The surface this antibody covers is a run of beta strands and their adjoining loops on a bacterial protein of the DUF3630 family. Tryptophans and tyrosines lie across it, with acidic and basic side chains around them. Our binder is an Fv, a heavy and a light variable domain. Every structure and outcome here comes from computation, and none has been measured.

The target's sequence: MGVDHSQSIYLPMSYELVDEVLESWCSAHQLQVSTEYKGEPVRSIQIVGARHSKIQIWVDPVSPAGIVSVHLWDYHSQRKEFSGPVDDLNTLLEEAYQLATKWLDRPKGNR

The starting binder: VH: EVQLVESGGGLVQPGGSLRLSCAASGFTSSDSFTHWVRQAPGKGLEWVASINLDDGETSYADSVKGRFTISADTSKNTAYLQMNSLRAEDTAVYYCARDPVGGGRPAGPFLNYWGQGTLVTVSS VL: DIQMTQSPSSLSASVGDRVTITCRASQSIESFLAWYQQKPGKAPKLLIYSASILQSGVPSRFSGSRSGTDFTLTISSLQPEDFATYYCQQFVTAVYTFGQGTKVEIK

Binder residues carry H: or L: for their chain and are numbered sequentially along it, while target residues have no prefix. At the start, CDR-H3 lies over Tyr37, Val42, Trp58 and Trp73. CDR-L1 meets His71 and the strand from Arg79 to Glu81, and CDR-L2 reaches Glu40, Asp60 and Pro61. We compare each mutant with the current lead, initially this design.

We begin with L:Phe91Asp in CDR-L3, which is predicted to perform worse than the current lead. The backbone hydrogen bond to Arg79 survives, and H:Asp31 gains one to Tyr37, so the contacts don't explain the drop. Perhaps the ring supports the surrounding loops in a way aspartate cannot.

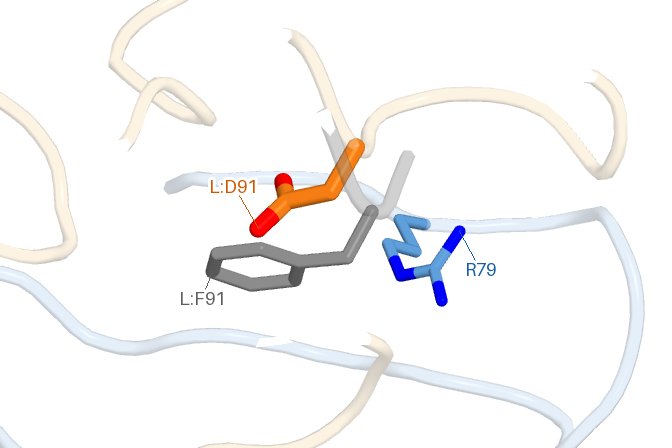
L:Phe91Asp beside Arg79, with the old side chain in gray, the new one in orange and the target in blue. Dashes in these pictures mark polar contacts in a single prediction; the text goes by what most predictions agree on, which may be fewer bonds.

For L:Gln55His in CDR-L2, the computed verdict is an equivalent binder. Glutamine hydrogen-bonds to Glu40, whereas histidine only grazes it, which suggests that this bond contributes little. We keep the starting design.

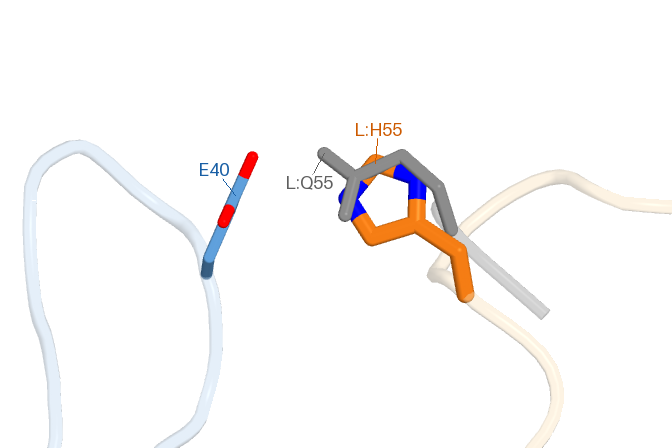
L:Gln55His near Glu40.

Together, H:Gly102Ser and L:Phe32Tyr leave predicted binding about unchanged. The serine, in CDR-H3, brushes Gln46 and Tyr75. The tyrosine, in CDR-L1, keeps a ring against His71, Arg79 and Glu81, reaches Trp58, and hydrogen-bonds to His71 and the backbone of Lys80 and Glu81. Meanwhile H:Phe110 leaves Trp58. The extra bonds bring no net gain, and neither mutation is kept.

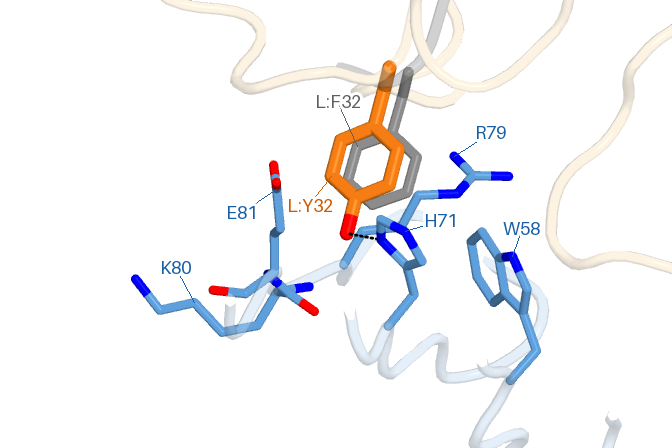
L:Phe32Tyr among Trp58, His71, Arg79, Lys80 and Glu81.

Under L:Ser31Gly, modelled binding is far better. The serine's hydrogen bond to Glu81 gives way to one from the glycine backbone, and neighbouring L:Glu30 now rests against Lys80. Glycine's small size and flexibility probably let CDR-L1 settle against this strand. This mutant becomes the current lead.

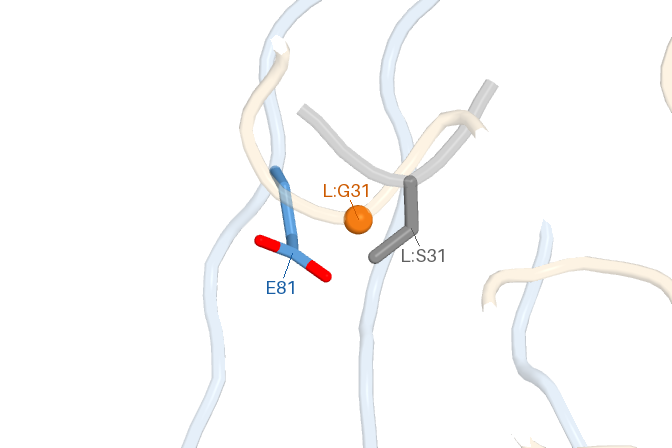
L:Ser31Gly beside Glu81.

With H:Pro106Val and L:Gln55Tyr, the prediction moves upward. In CDR-H3, proline's contact with Trp58 is exchanged for valine's with Tyr37 and Val42, a hydrophobic patch suited to a branched side chain. The tyrosine lies against Glu40, which glutamine no longer holds steadily in the current lead. H:Gly104 gains a backbone bond to Tyr75, though some packing on Tyr37, Tyr75 and Arg79 is lost elsewhere. We can't divide the credit, and both mutations go forward.

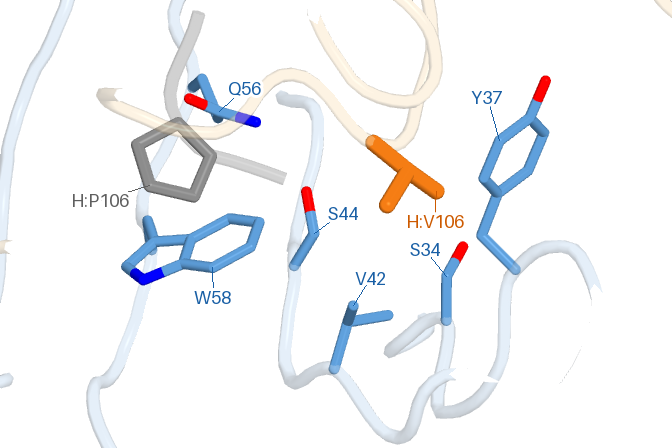
H:Pro106Val with Ser34, Tyr37, Val42, Ser44, Gln56 and Trp58, the old binder laid onto the new pose.

The reversion L:Gly31Ser is expected to perform worse than the current lead. Serine keeps the backbone bond to Glu81 and even adds another hydrogen bond, but L:Glu30 now sits close to Glu81, acid against acid. That repulsion may outweigh the new bond, and glycine stays.

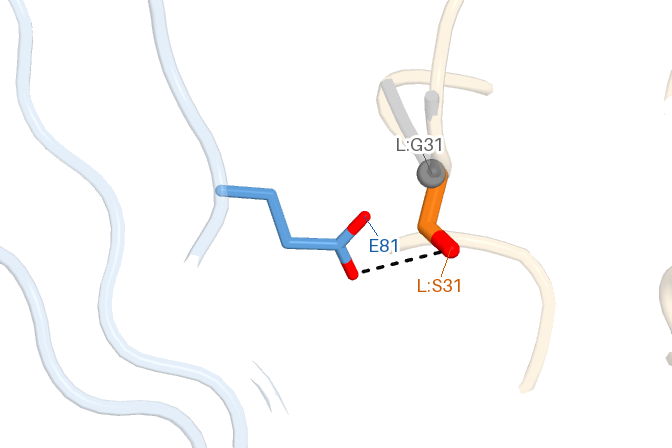
L:Gly31Ser next to Glu81.

The pair H:Phe33Trp and H:Glu57Asp gives an equivalent binder in the model. In CDR-H1, the larger ring extends from Trp73 to Tyr75 and His76 and bonds to the Tyr75 backbone. In CDR-H2, the shorter acid still touches His76 but loses its hydrogen bond, and H:Gly104 loses its bond to Tyr75. Gains and losses may cancel, and the current lead stands.

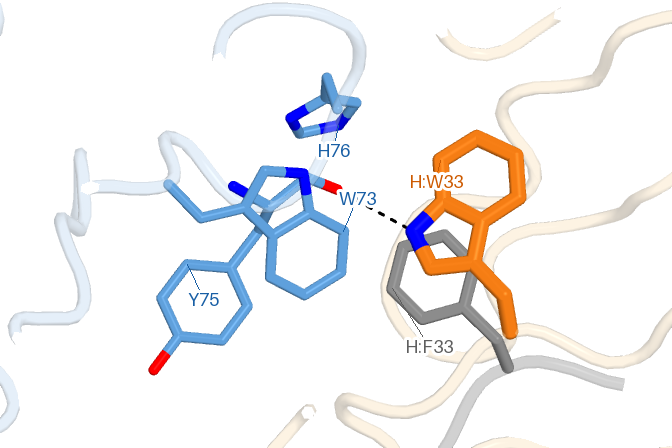
H:Phe33Trp with Trp73, Tyr75 and His76.

L:Ser50Gly greatly weakens predicted binding. This CDR-L2 serine hydrogen-bonds to Asp60, and glycine makes no lasting contact. L:Ile53 also leaves Ser63, and L:Glu30 stops packing against Lys80. New bonds to Glu40 don't compensate, so the small hydroxyl seems to help position the light chain.

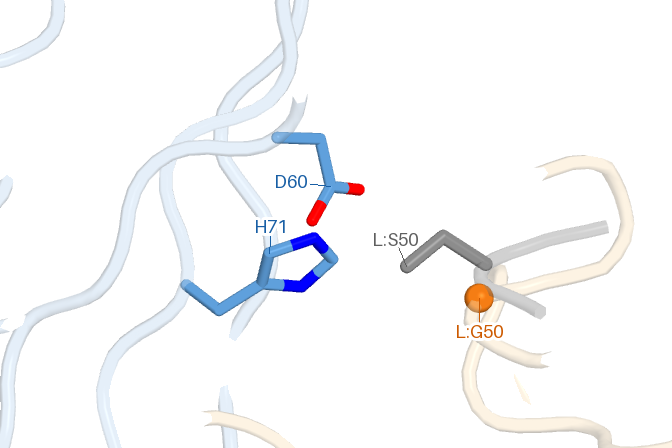
L:Ser50Gly near Asp60 and His71.

Under H:Asp55Thr and L:Phe32Glu, computed binding is worse. The CDR-H2 aspartate only skims His76, and threonine has no stable contact. The glutamate forms a salt bridge with Arg79 and a hydrogen bond to His71, but gives up the ring's packing on His71, Lys80 and Glu81. That lost surface is the likelier cause, although this pair can't prove it.

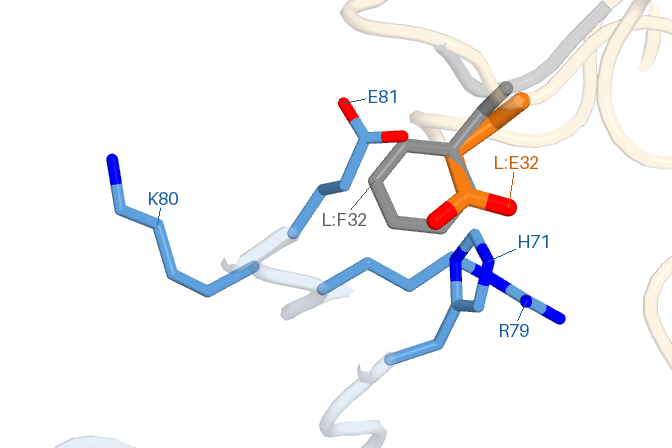
L:Phe32Glu among His71, Arg79, Lys80 and Glu81.

Combining L:Glu30Asp with L:Gly31Ser sends the prediction sharply downward. Aspartate, one carbon shorter, loses the salt bridge and packing with Lys80 and sits near the like charge of Glu81. The serine again bonds to Glu81. Since serine alone gives a smaller drop, the shortened acid probably adds a penalty of its own.

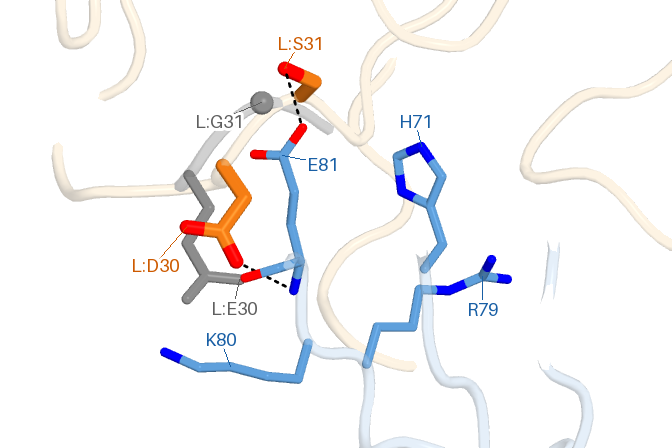
L:Glu30Asp and L:Gly31Ser with His71, Arg79, Lys80 and Glu81.

The framework mutant L:Tyr49Asn is predicted to fall below the current lead. Tyrosine lightly touches Tyr15, Trp58, Asp60 and Pro61. Asparagine reaches only Trp58 and Asp60, and L:Ile53 slips off Ser63. The ring may fill space and brace CDR-L2, even with such faint contacts.

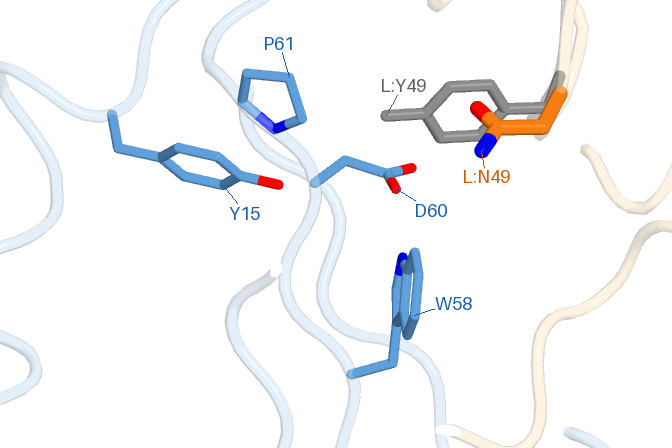
L:Tyr49Asn near Tyr15, Trp58, Asp60 and Pro61.

For H:Gly108Lys in CDR-H3, the model's verdict is an equivalent binder. Glycine sits at the fringe of Trp58 and Arg79, while lysine lays its long chain on Trp58. H:Glu57 gains a salt bridge with Arg111, but H:Val106 loses Val42. It looks like an even trade, and we keep glycine.

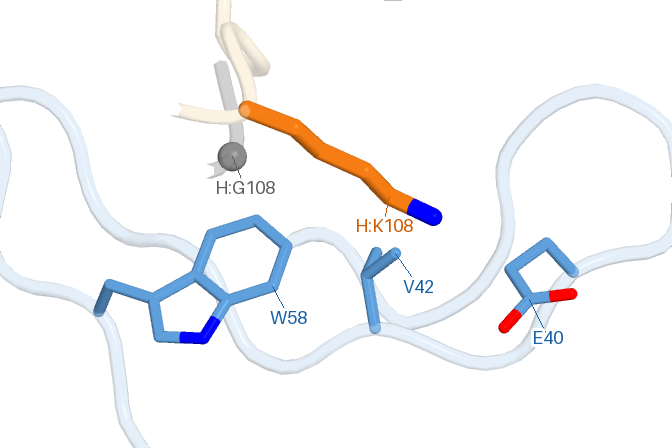
H:Gly108Lys with Glu40, Val42 and Trp58.

L:Phe32Met weakens modelled binding by a wide margin. Where the ring spans His71, Arg79, Lys80 and Glu81, methionine holds only Arg79. L:Glu30 ends up near Glu81, and H:Ala107 loses Gln56 and Trp73. This mutation comes alone, so it is our clearest sign that the site prefers a flat ring to a flexible hydrophobic chain.

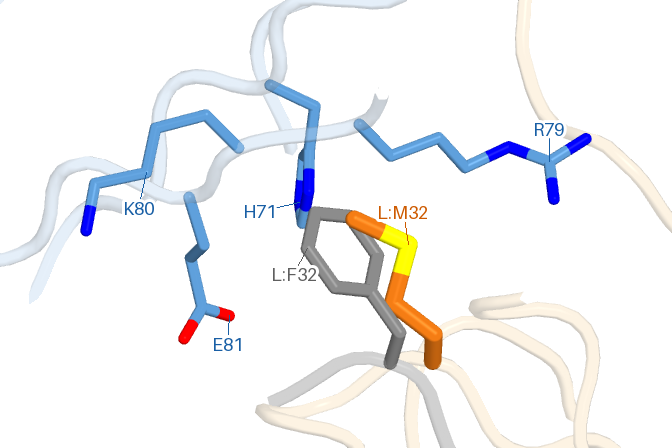
L:Phe32Met among His71, Arg79, Lys80 and Glu81.

Under L:Gly31Asp, expected binding is far worse. The backbone bond to Glu81 disappears, and the new carboxylate lies close to both Asp60 and Glu81. CDR-H3 also loses contacts with Val42 and Gln56. Charge repulsion plausibly explains why aspartate costs more here than serine.

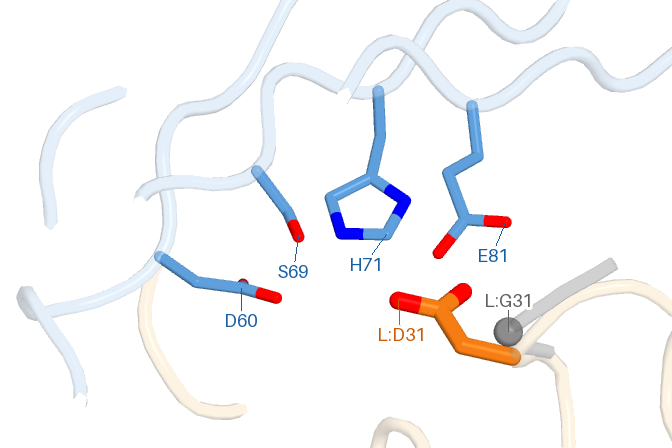
L:Gly31Asp with Asp60, Ser69, His71 and Glu81.

With H:Gly103Gln and L:Glu30Trp, the predicted direction is steeply down. In CDR-H3, a faint touch on Gln46 becomes one on Tyr37. Tryptophan still covers Lys80 and Glu81, but forms neither the salt bridge nor the bond to the Glu81 backbone. The heavy chain also releases Lys38. Either mutation could contribute, though losing the Lys80 bridge echoes what we see with aspartate.

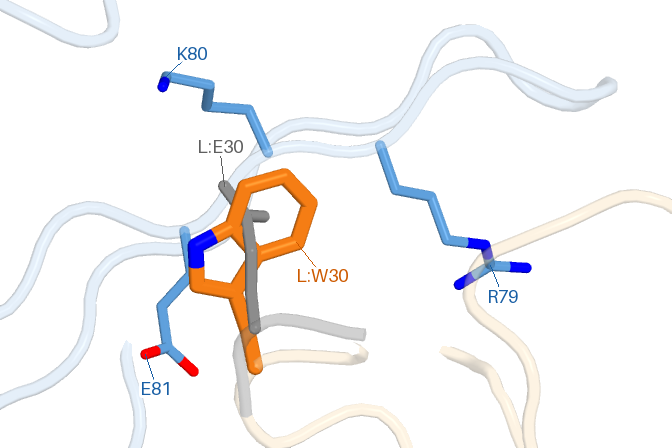
L:Glu30Trp beside Arg79, Lys80 and Glu81.

The mutant with H:Phe27Tyr and L:Tyr55Trp is computed to perform far worse than the current lead. The CDR-H1 position loses its slight contact with Tyr37, while tryptophan lies on Glu40 as tyrosine does. Elsewhere H:Ala107 leaves Trp73, and L:Glu30 approaches Glu81. These modest changes don't readily explain so large a drop.

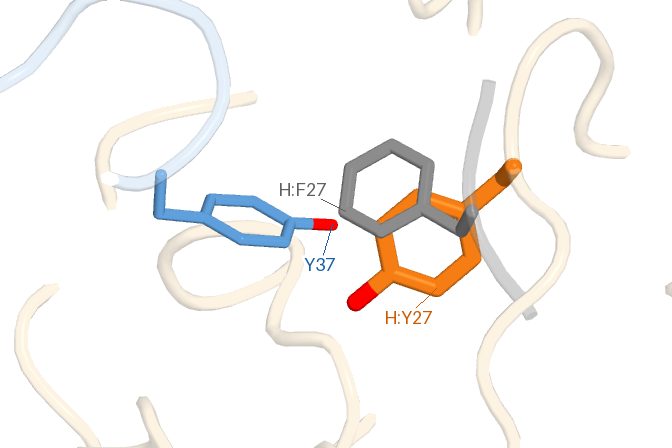
H:Phe27Tyr near Tyr37.

For H:Gly108Tyr with L:Phe32Leu, the predicted verdict is a badly impaired binder. The tyrosine rests on Trp58 and H:Val106 loses Val42, just as with lysine. Leucine, like methionine, keeps only Arg79. Those parallels point to the missing ring at L:32, although the bulky tyrosine may share the blame.

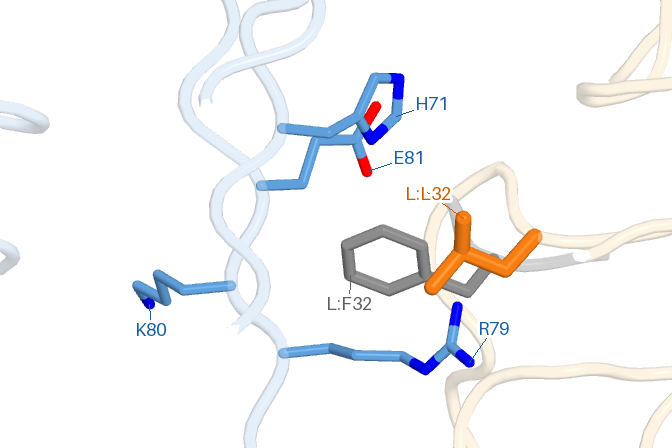
L:Phe32Leu among His71, Arg79, Lys80 and Glu81.

The best design overall therefore carries L:Ser31Gly, H:Pro106Val and L:Gln55Tyr. It is predicted to bind far better than the start, with a confidently modelled interface.

Its sequence: VH: EVQLVESGGGLVQPGGSLRLSCAASGFTSSDSFTHWVRQAPGKGLEWVASINLDDGETSYADSVKGRFTISADTSKNTAYLQMNSLRAEDTAVYYCARDPVGGGRVAGPFLNYWGQGTLVTVSS VL: DIQMTQSPSSLSASVGDRVTITCRASQSIEGFLAWYQQKPGKAPKLLIYSASILYSGVPSRFSGSRSGTDFTLTISSLQPEDFATYYCQQFVTAVYTFGQGTKVEIK

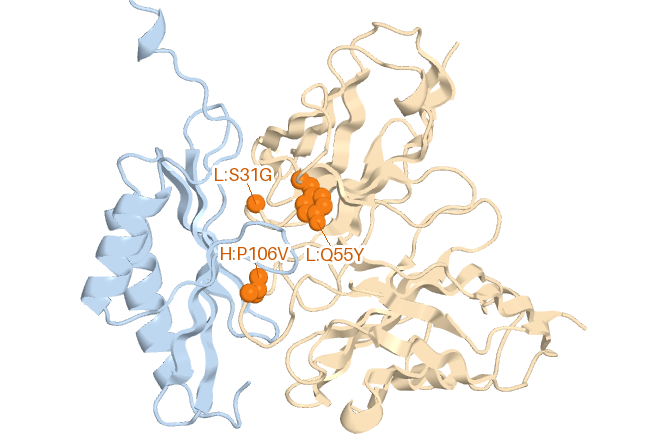
The final complex, with the target in pale blue, the binder in pale orange and side chains that differ from the start as orange spheres.

So what does this target want? The predictions are clearest where CDR-L1 meets the strand from Arg79 to Glu81. They favor glutamate at L:30, long enough to pair with Lys80, and glycine at L:31, bonding to Glu81 through its backbone. At L:32 they favor an aromatic ring spanning His71 and that strand, with tyrosine apparently tolerated in place of phenylalanine. Nearby, they favor the hydroxyl of L:Ser50 for Asp60, and the rings of L:Tyr49 and L:Phe91.

Across the rest of the surface, the favored design puts H:Val106 on Tyr37 and Val42 and L:Tyr55 on Glu40, a benefit seen only as a pair. It also keeps H:Phe33 and H:Ala107 on Trp73 and H:Phe110 on Trp58, with backbone bonds from CDR-H3 to the strands.

The predictions argue against putting an acid between Asp60 and Glu81, giving up the Lys80 salt bridge, or replacing the ring at L:32 with an open chain. An extra hydrogen bond is no guarantee of progress here: the predictions favor close fit and well-placed charge.